The target is Stf, side tail fibre-repeat-2 (bacteriophage lambda type), from an uncultured Caudovirales phage.

Target sequence: MASNSQIAFTPLGDTLLVPAAAVASTGLQAPVYAKFDGQNVGQYRVINNGLNTVFLGTGPTAAIAEANAVAPAAGVPSAAIVLVPGTVEVLRFGAGTFFSGLAAAATTVFILPGQGI

Starting antibody Fv, numbered sequentially along each chain: VH: QVQLVQSGAEVKKPGASVKVSCKGSGYTFYEYEIHWVRQAPGQRLEWIGEIITLYGKPKYNQKFKGRVTLTVDISASTAYMELSSLRSEDTAVYYCARYVLSDDGGDYFDIWGQGTLVTVSS VL: DVVMTQSPLSLPVTPGEPASISCRSSQSLVAAFGKIILNWYLQKPGQSPQLLIYGASTRFSGVPDRFSGSGSGTDFTLKISRVEAEDVGVYYCMQPLKLPFTFGQGTKVEIK

In silico complex, binder last:
Amino acid sequence: MASNSQIAFTPLGDTLLVPAAAVASTGLQAPVYAKFDGQNVGQYRVINNGLNTVFLGTGPTAAIAEANAVAPAAGVPSAAIVLVPGTVEVLRFGAGTFFSGLAAAATTVFILPGQGI
Amino acid sequence: QVQLVQSGAEVKKPGASVKVSCKGSGYTFYEYEIHWVRQAPGQRLEWIGEIITLYGKPKYNQKFKGRVTLTVDISASTAYMELSSLRSEDTAVYYCARYVLSDDGGDYFDIWGQGTLVTVSS
Amino acid sequence: DVVMTQSPLSLPVTPGEPASISCRSSQSLVAAFGKIILNWYLQKPGQSPQLLIYGASTRFSGVPDRFSGSGSGTDFTLKISRVEAEDVGVYYCMQPLKLPFTFGQGTKVEIK
């Protein structure tokens, strides 16, 4: 345990806008940014800026991200990352990851590359 | 007022290319996709492709893959459709349309350009 | 590709009478969350298409309430309760669920 338990997220590139609607959005590739301290950090600040839960599909290609943007059902798991309205999370993904959003109605997800702990 | 204004009619020979422009005004251009749809005389509407204007990222109807190129100039609020290796069956009115993802879950074209007649004749 | 089939293809109507147009899709148009992804467009003579109905049954802003849509799955209907002279044109159903987006053949509504 540490008295300084949080490190601020340092933005290291441009923000990607990923739309989400009832049809999985076109897979969009996150900007790749310069390595931090010789490493590809692969961290992204992910924000659901809308009124609907987003089921965020991810993958190494646009098609895989789109296929993974599926809402889970009772007893039927999904590869999507669930982002409730107002979610702000820092998540780790491989460099150059593609993103696709699924939501009940139009919702915007913002994805910003950076570094935090 | 929200509108899409397209470039004027074109007459081309087979094998040539055509580039149609679509200028959006009265709204924030990069917030909406632009889609392209054509209508040959007496035929149904046919979807050509879409472009995510913010990123210049297109998707195409496979029927046209290799012949169609969709681009965008955000600073000019203008989308472009280029169709190459023209054939007589490409004679049609070409429309651009703004695609809306609504807050109530609707997905639709709310605004259409006036259409651009492209005639391909030998 | 999702095939959209309309009937009838020609629909002469006396002003003031109802009109009904059928649209059938080759695949279900029910998307995630039970959303129905089916639109109706009207193309008046010499004009670009204009949106009438989205989500199978929701009237677009400014569309008169004499237009109504219904259906789910693969079978859809557009009804005009009382046809007016300004309603002439070609009506298209369209699905924006699966690429490529596809339209029906069109139903030409005209005054007889």

All structures and outcomes here come from computational predictions of the binding interface, and none is measured.

## Round 1: VL I37M

VL I37, in CDR-L1, makes no consistent contact with the target. Swapping it for methionine is computed to be strongly favorable, and this variant becomes the baseline, the design on which further swaps are made. M37 packs against target V23, probably because its longer, unbranched side chain reaches a hydrophobic surface that isoleucine cannot.

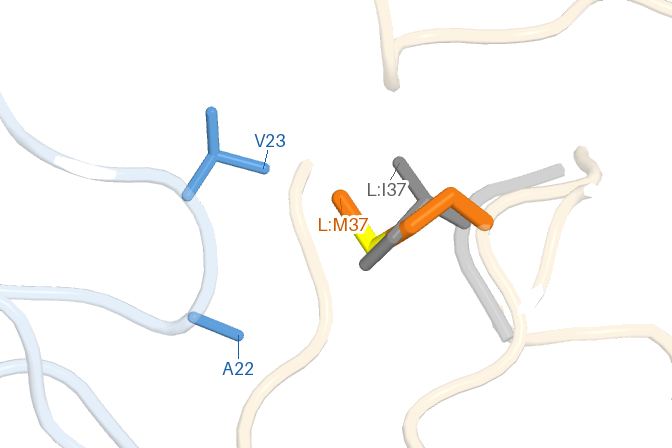
VL I37M near target A22 and V23, with the old side chain in gray, the new one in orange and target residues in blue. Here and below, any dashes link polar atoms that lie close in one sampled model; only those that persist from model to model count as bonds in the text.

## Round 2: VL A31W

VL A31, in the same loop, lightly brushes target A22. Tryptophan here is computed to be strongly unfavorable, so alanine stays. The variant has no reliable docked structure, but a plausible reason is that the indole ring needs far more room than the methyl group it replaces.

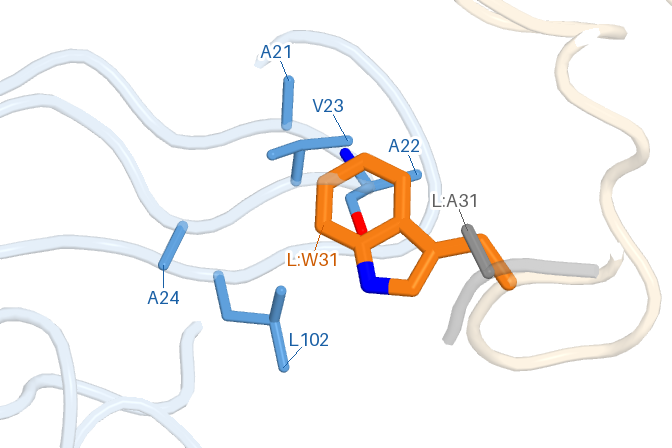
VL A31W laid onto the baseline pose, with target A21, A22, V23, A24 and L102.

## Round 3: VH I52F and L101Y

Two aliphatic residues become aromatic: VH I52 in CDR-H2, which rests on target T26, and VH L101 in CDR-H3, which rests on target A21. The pair is computed to be unfavorable and is dropped. F52 trades T26 for target P19 and L28, while Y101 still meets A21. The rings may fit less neatly, though neither swap can be blamed separately.

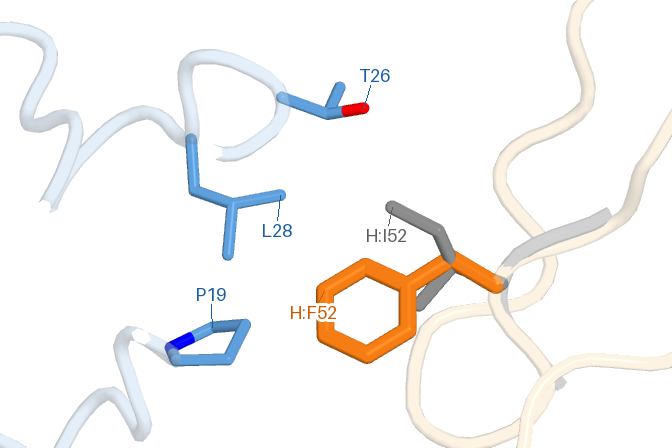
VH I52F with target P19, T26 and L28.

## Round 4: VH Y30F

This swap removes the hydroxyl from VH Y30, a CDR-H1 residue with no regular target partner. The computed effect is neutral, and the baseline keeps tyrosine. F30 also stays clear of the target, which likely explains why the hydroxyl matters so little.

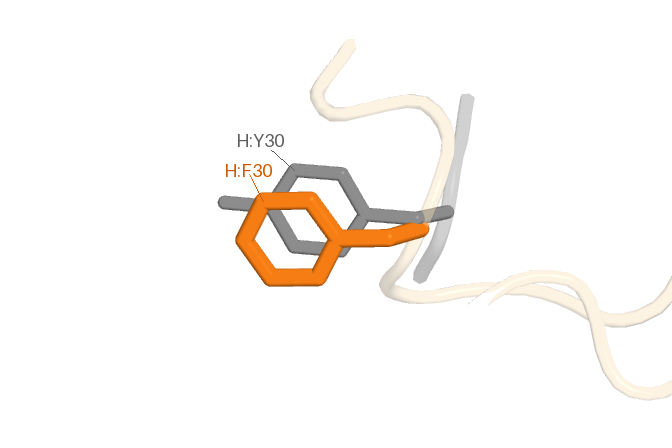
VH Y30F, with no target residue close enough to be drawn.

## Round 5: VH Y55F and D107R

VH Y55, in CDR-H2, lies against target L16, L17 and L28 and hydrogen bonds to the L17 backbone. It loses its hydroxyl, while VH D107 in CDR-H3, which grazes target A21 and V23, reverses its charge.

Together the swaps are computed to be strongly unfavorable, and neither is kept. The complex cannot be modelled with confidence. Phenylalanine cannot make tyrosine's side-chain hydrogen bond, and arginine brings a bulky charge toward nonpolar residues, so either could be responsible.

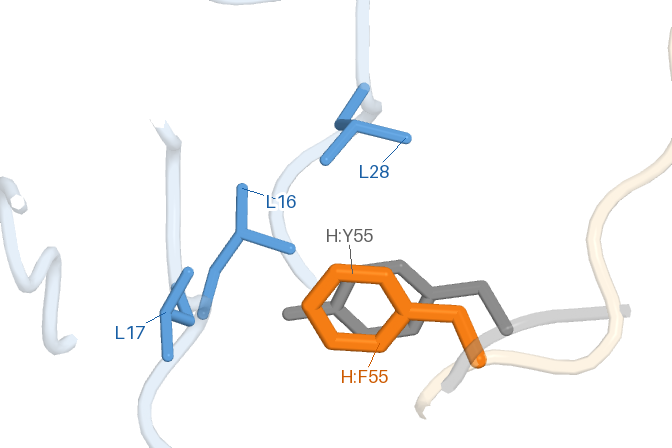
VH Y55F with target L16, L17 and L28.

## Round 6: VH G105R

Arginine replaces VH G105, where CDR-H3 skims target A22, A104 and A105. The swap is computed to be highly unfavorable, leaving the baseline unchanged. No dependable pose emerges. The loop may pass too close to these alanines to admit a long side chain, or it may need backbone angles that glycine adopts most easily.

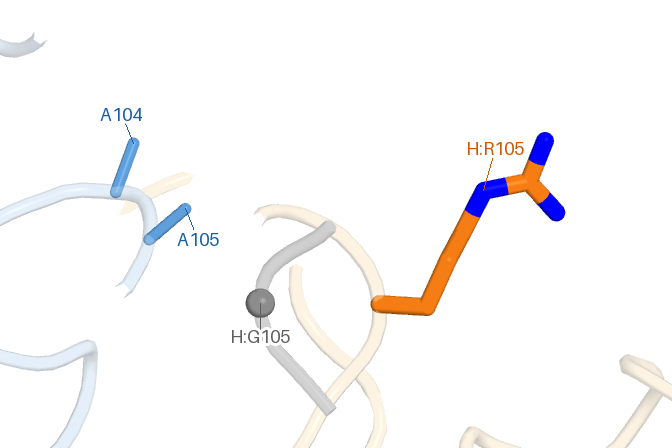
VH G105R laid onto the baseline pose, with target A104 and A105.

## Round 7: VH G105P and VL P96D

The same glycine, beside the same target alanines, now becomes proline. With it, VL P96 in CDR-L3, in marginal contact with target V23, becomes aspartate. Computed to be strongly unfavorable, the pair is discarded, and its placement on the target is uncertain. Proline could distort CDR-H3, while aspartate could loosen CDR-L3 and put a charge next to valine.

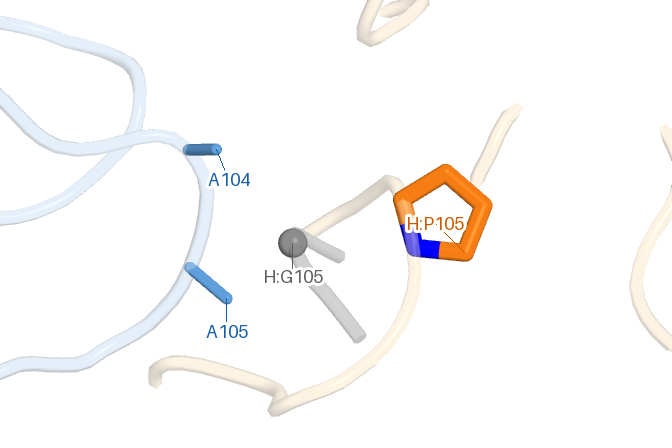
VH G105P laid onto the baseline pose, with target A104 and A105.

## Round 8: VH Y55V and D103I

Valine replaces VH Y55, the partner of target L16, L17 and L28. Isoleucine replaces VH D103, a CDR-H3 residue just touching target A105 and A106. This combination is computed to be very unfavorable and is not carried forward. There is no trustworthy pose to inspect. Valine has neither the ring that covers the leucines nor the hydroxyl that bonds to their backbone, which suggests a cause, although D103I may contribute.

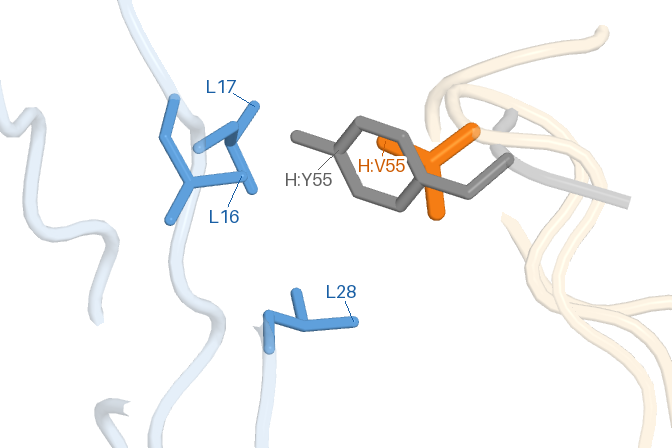
VH Y55V with target L16, L17 and L28.

## Round 9: VL K35Y

VL K35, in CDR-L1, leans on target A22. Tyrosine in its place is computed to be strongly unfavorable, so lysine remains. The variant has no well-defined binding mode. Lysine can lay its flexible carbon chain along a surface while keeping its charge in water, and a rigid ring may be unable to follow that path.

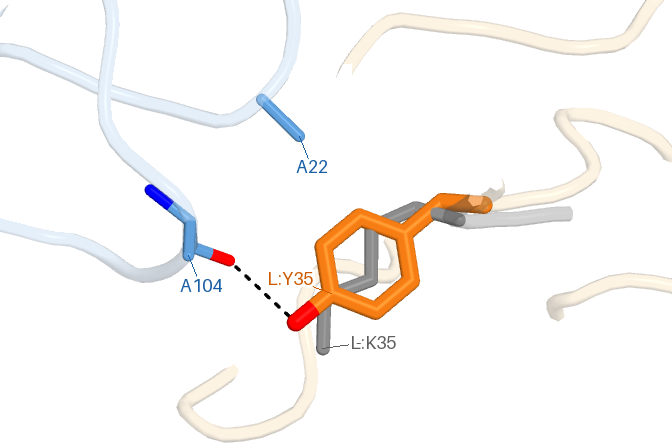
VL K35Y with target A22 and A104.

## Round 10: VL A31I

VL A31, at the edge of target A22, now becomes isoleucine, which is smaller than tryptophan but branches close to the backbone. The change is computed to be strongly unfavorable, and alanine is retained. The prediction does not settle on a convincing complex. With both an aromatic and an aliphatic replacement faring badly, lack of space is the likeliest explanation.

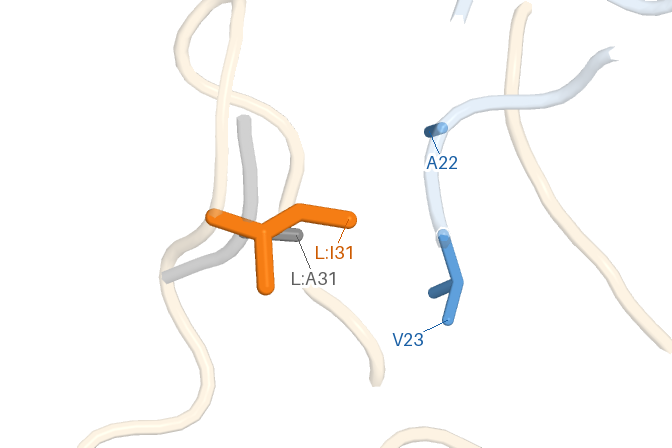
VL A31I with target A22 and V23.

## Round 11: VH E33D and E50F

VH E33, in CDR-H1, has no lasting target contact and is shortened to aspartate. VH E50, in CDR-H2, only brushes target T26 and becomes phenylalanine. The pair is computed to be favorable, and both swaps enter the baseline.

The contacts do not explain the gain. D33 remains off the target, F50 still only brushes T26, and VH Y55 loses its packing against target L17 while keeping the hydrogen bond. Removing a charge near the interface might help, but neither swap is tested alone.

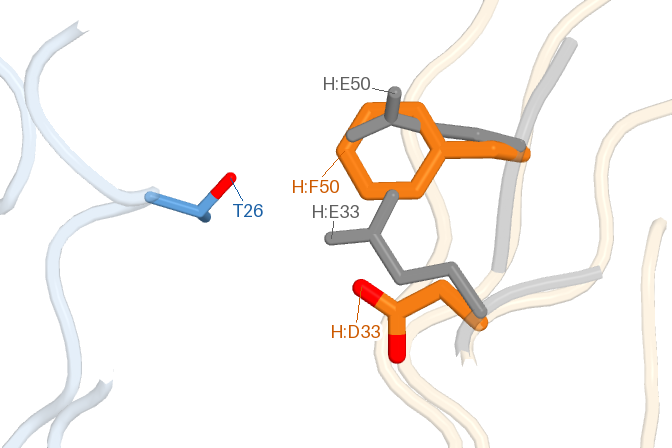
VH E50F and E33D with target T26.

## Round 12: VH L101I and D103T

In CDR-H3, VH L101 sits against target A21 and becomes isoleucine, while VH D103, faintly touching target A105 and A106, becomes threonine. These swaps are computed to be unfavorable, and the baseline holds. I101 keeps A21 and adds A106, and T103 stays peripheral, so lost contacts do not account for the result. Both new residues are beta-branched, which might strain the loop.

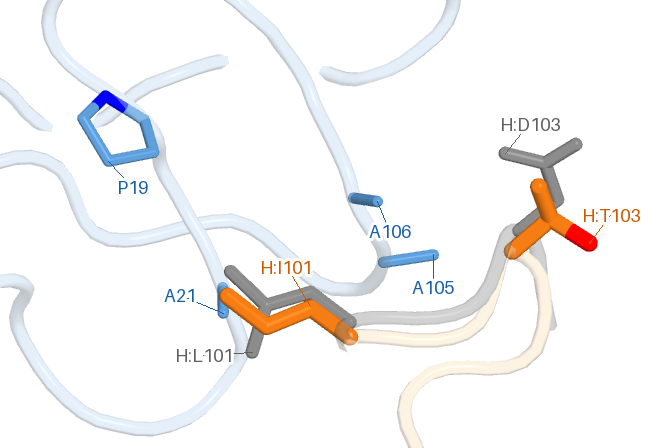
VH L101I and D103T with target P19, A21, A105 and A106.

## Round 13: VH K57H

In the current baseline, VH K57 of CDR-H2 hydrogen bonds to the backbone of target G27. Histidine is computed to make little difference and is not adopted. H57 lacks that bond and merely grazes target L28. The lysine bond may be worth little because water can satisfy the same groups.

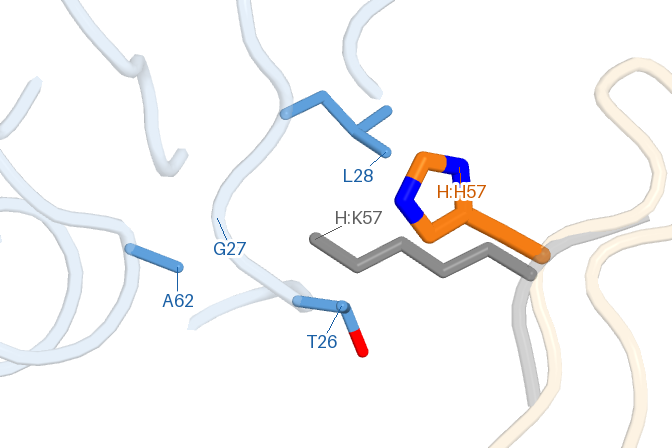
VH K57H with target T26, G27, L28 and A62.

## Round 14: VH Y55W

VH Y55 now covers target L16 and L28 and bonds to the L17 backbone. Swapping it alone for tryptophan is computed to be strongly unfavorable, so tyrosine stays. No credible docking is obtained. An aromatic ring is apparently not enough: the site seems to need tyrosine's shape and hydroxyl, a reading that also fits the paired swaps to phenylalanine and valine.

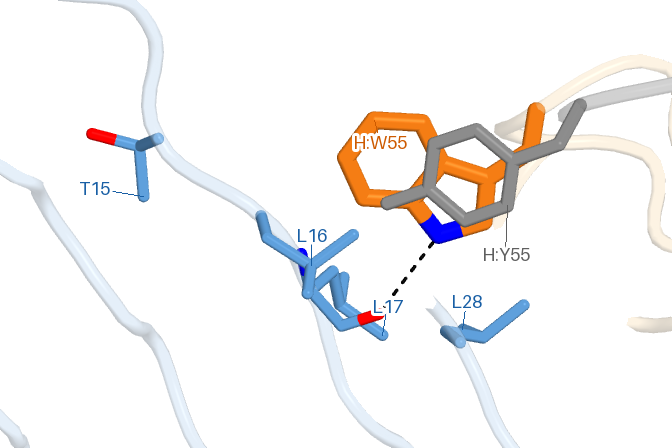
VH Y55W with target T15, L16, L17 and L28.

## Round 15: VH D107M

VH D107 carries a negative charge in CDR-H3, just within reach of target A21 and V23. Methionine at this position is computed to be favorable and joins the baseline. M107 packs against V23, the same residue that VL M37 meets. The gain could come from this packing, from removing a charge beside a nonpolar patch, or from both.

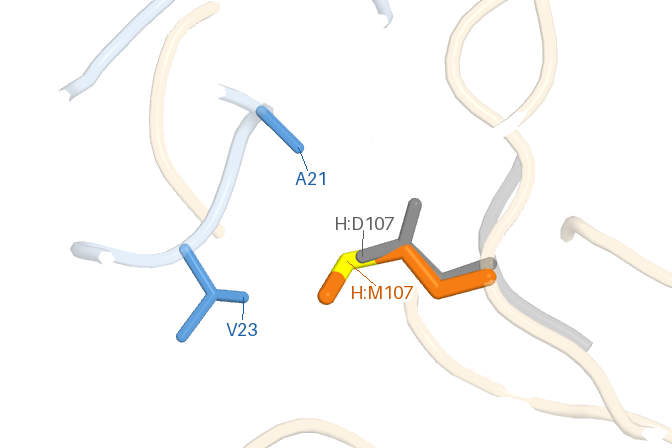
VH D107M with target A21 and V23.

## Round 16: VH M107N and VL L29V

VH M107, resting on target V23, becomes the polar but uncharged asparagine. VL L29, a CDR-L1 residue without a stable target contact, becomes valine. The pair is computed to be roughly neutral, and the baseline stays as it is.

N107 only skims target A21 and V23, V29 stays off the target, and VL A31 now packs against target A22. This suggests that losing the charge at VH 107 matters more than methionine's packing, although the VL swap could be masking a loss.

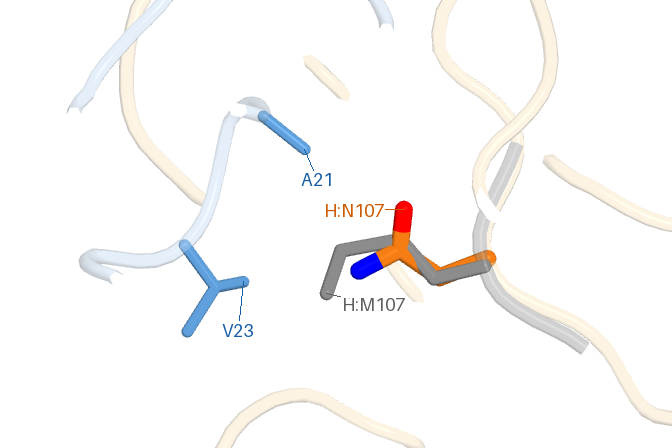
VH M107N with target A21 and V23.

## The final design

The best design overall is the baseline from round 15, carrying VL I37M and VH E33D, E50F and D107M. Relative to the start it is computed to be strongly favorable, and its interface is predicted with moderate confidence.

Final sequence: VH: QVQLVQSGAEVKKPGASVKVSCKGSGYTFYEYDIHWVRQAPGQRLEWIGFIITLYGKPKYNQKFKGRVTLTVDISASTAYMELSSLRSEDTAVYYCARYVLSDDGGMYFDIWGQGTLVTVSS VL: DVVMTQSPLSLPVTPGEPASISCRSSQSLVAAFGKIMLNWYLQKPGQSPQLLIYGASTRFSGVPDRFSGSGSGTDFTLKISRVEAEDVGVYYCMQPLKLPFTFGQGTKVEIK

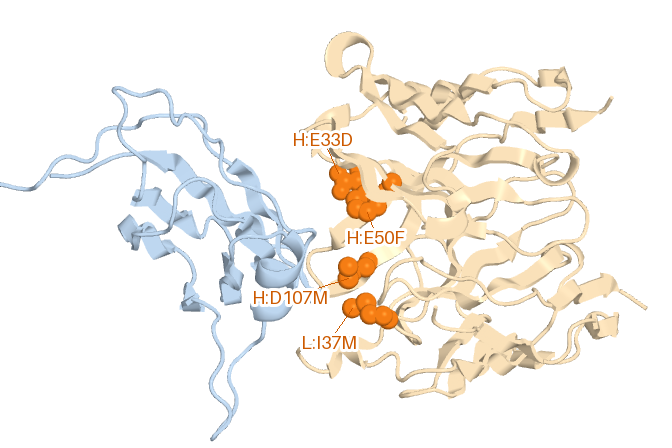
The whole final complex, with the target in pale blue, the binder in pale orange and the side chains that differ from the start as orange spheres.

## What this target wants

The predictions favor flexible, uncharged side chains around the target's nonpolar A21 to V23 loop. Methionine at VL 37 gives the largest gain. Methionine also suits VH 107, where asparagine may serve about as well. Nearby, the preferred design keeps leucine at VH 101 against target A21 and lysine at VL 35 against target A22 and A104.

Two aromatic residues carry much of the remaining modelled interface. VH 55 favors tyrosine, which covers target L16 and L28 and bonds to the L17 backbone, flanked by VH L54 on L17 and VH I52 on target T26. VL F33 lies among target A22, F55, A71 and L102 to A104, though no alternative to it is tested. Backbone hydrogen bonds join VL A32 to target A22 and VH S102 to target A106, which argues for preserving both loop shapes.

The predictions disfavor bulk at VL 31, replacing glycine at VH 105, and a ring at VL 35. On the weaker evidence of paired swaps, they also discourage aromatics at VH 52 and 101, beta-branching at VH 101 and 103, and arginine at VH 107. VH 30 and 57 tolerate the swaps tried. Overall, they favor small residues where the loops approach the target closely, and added hydrophobic reach toward target V23.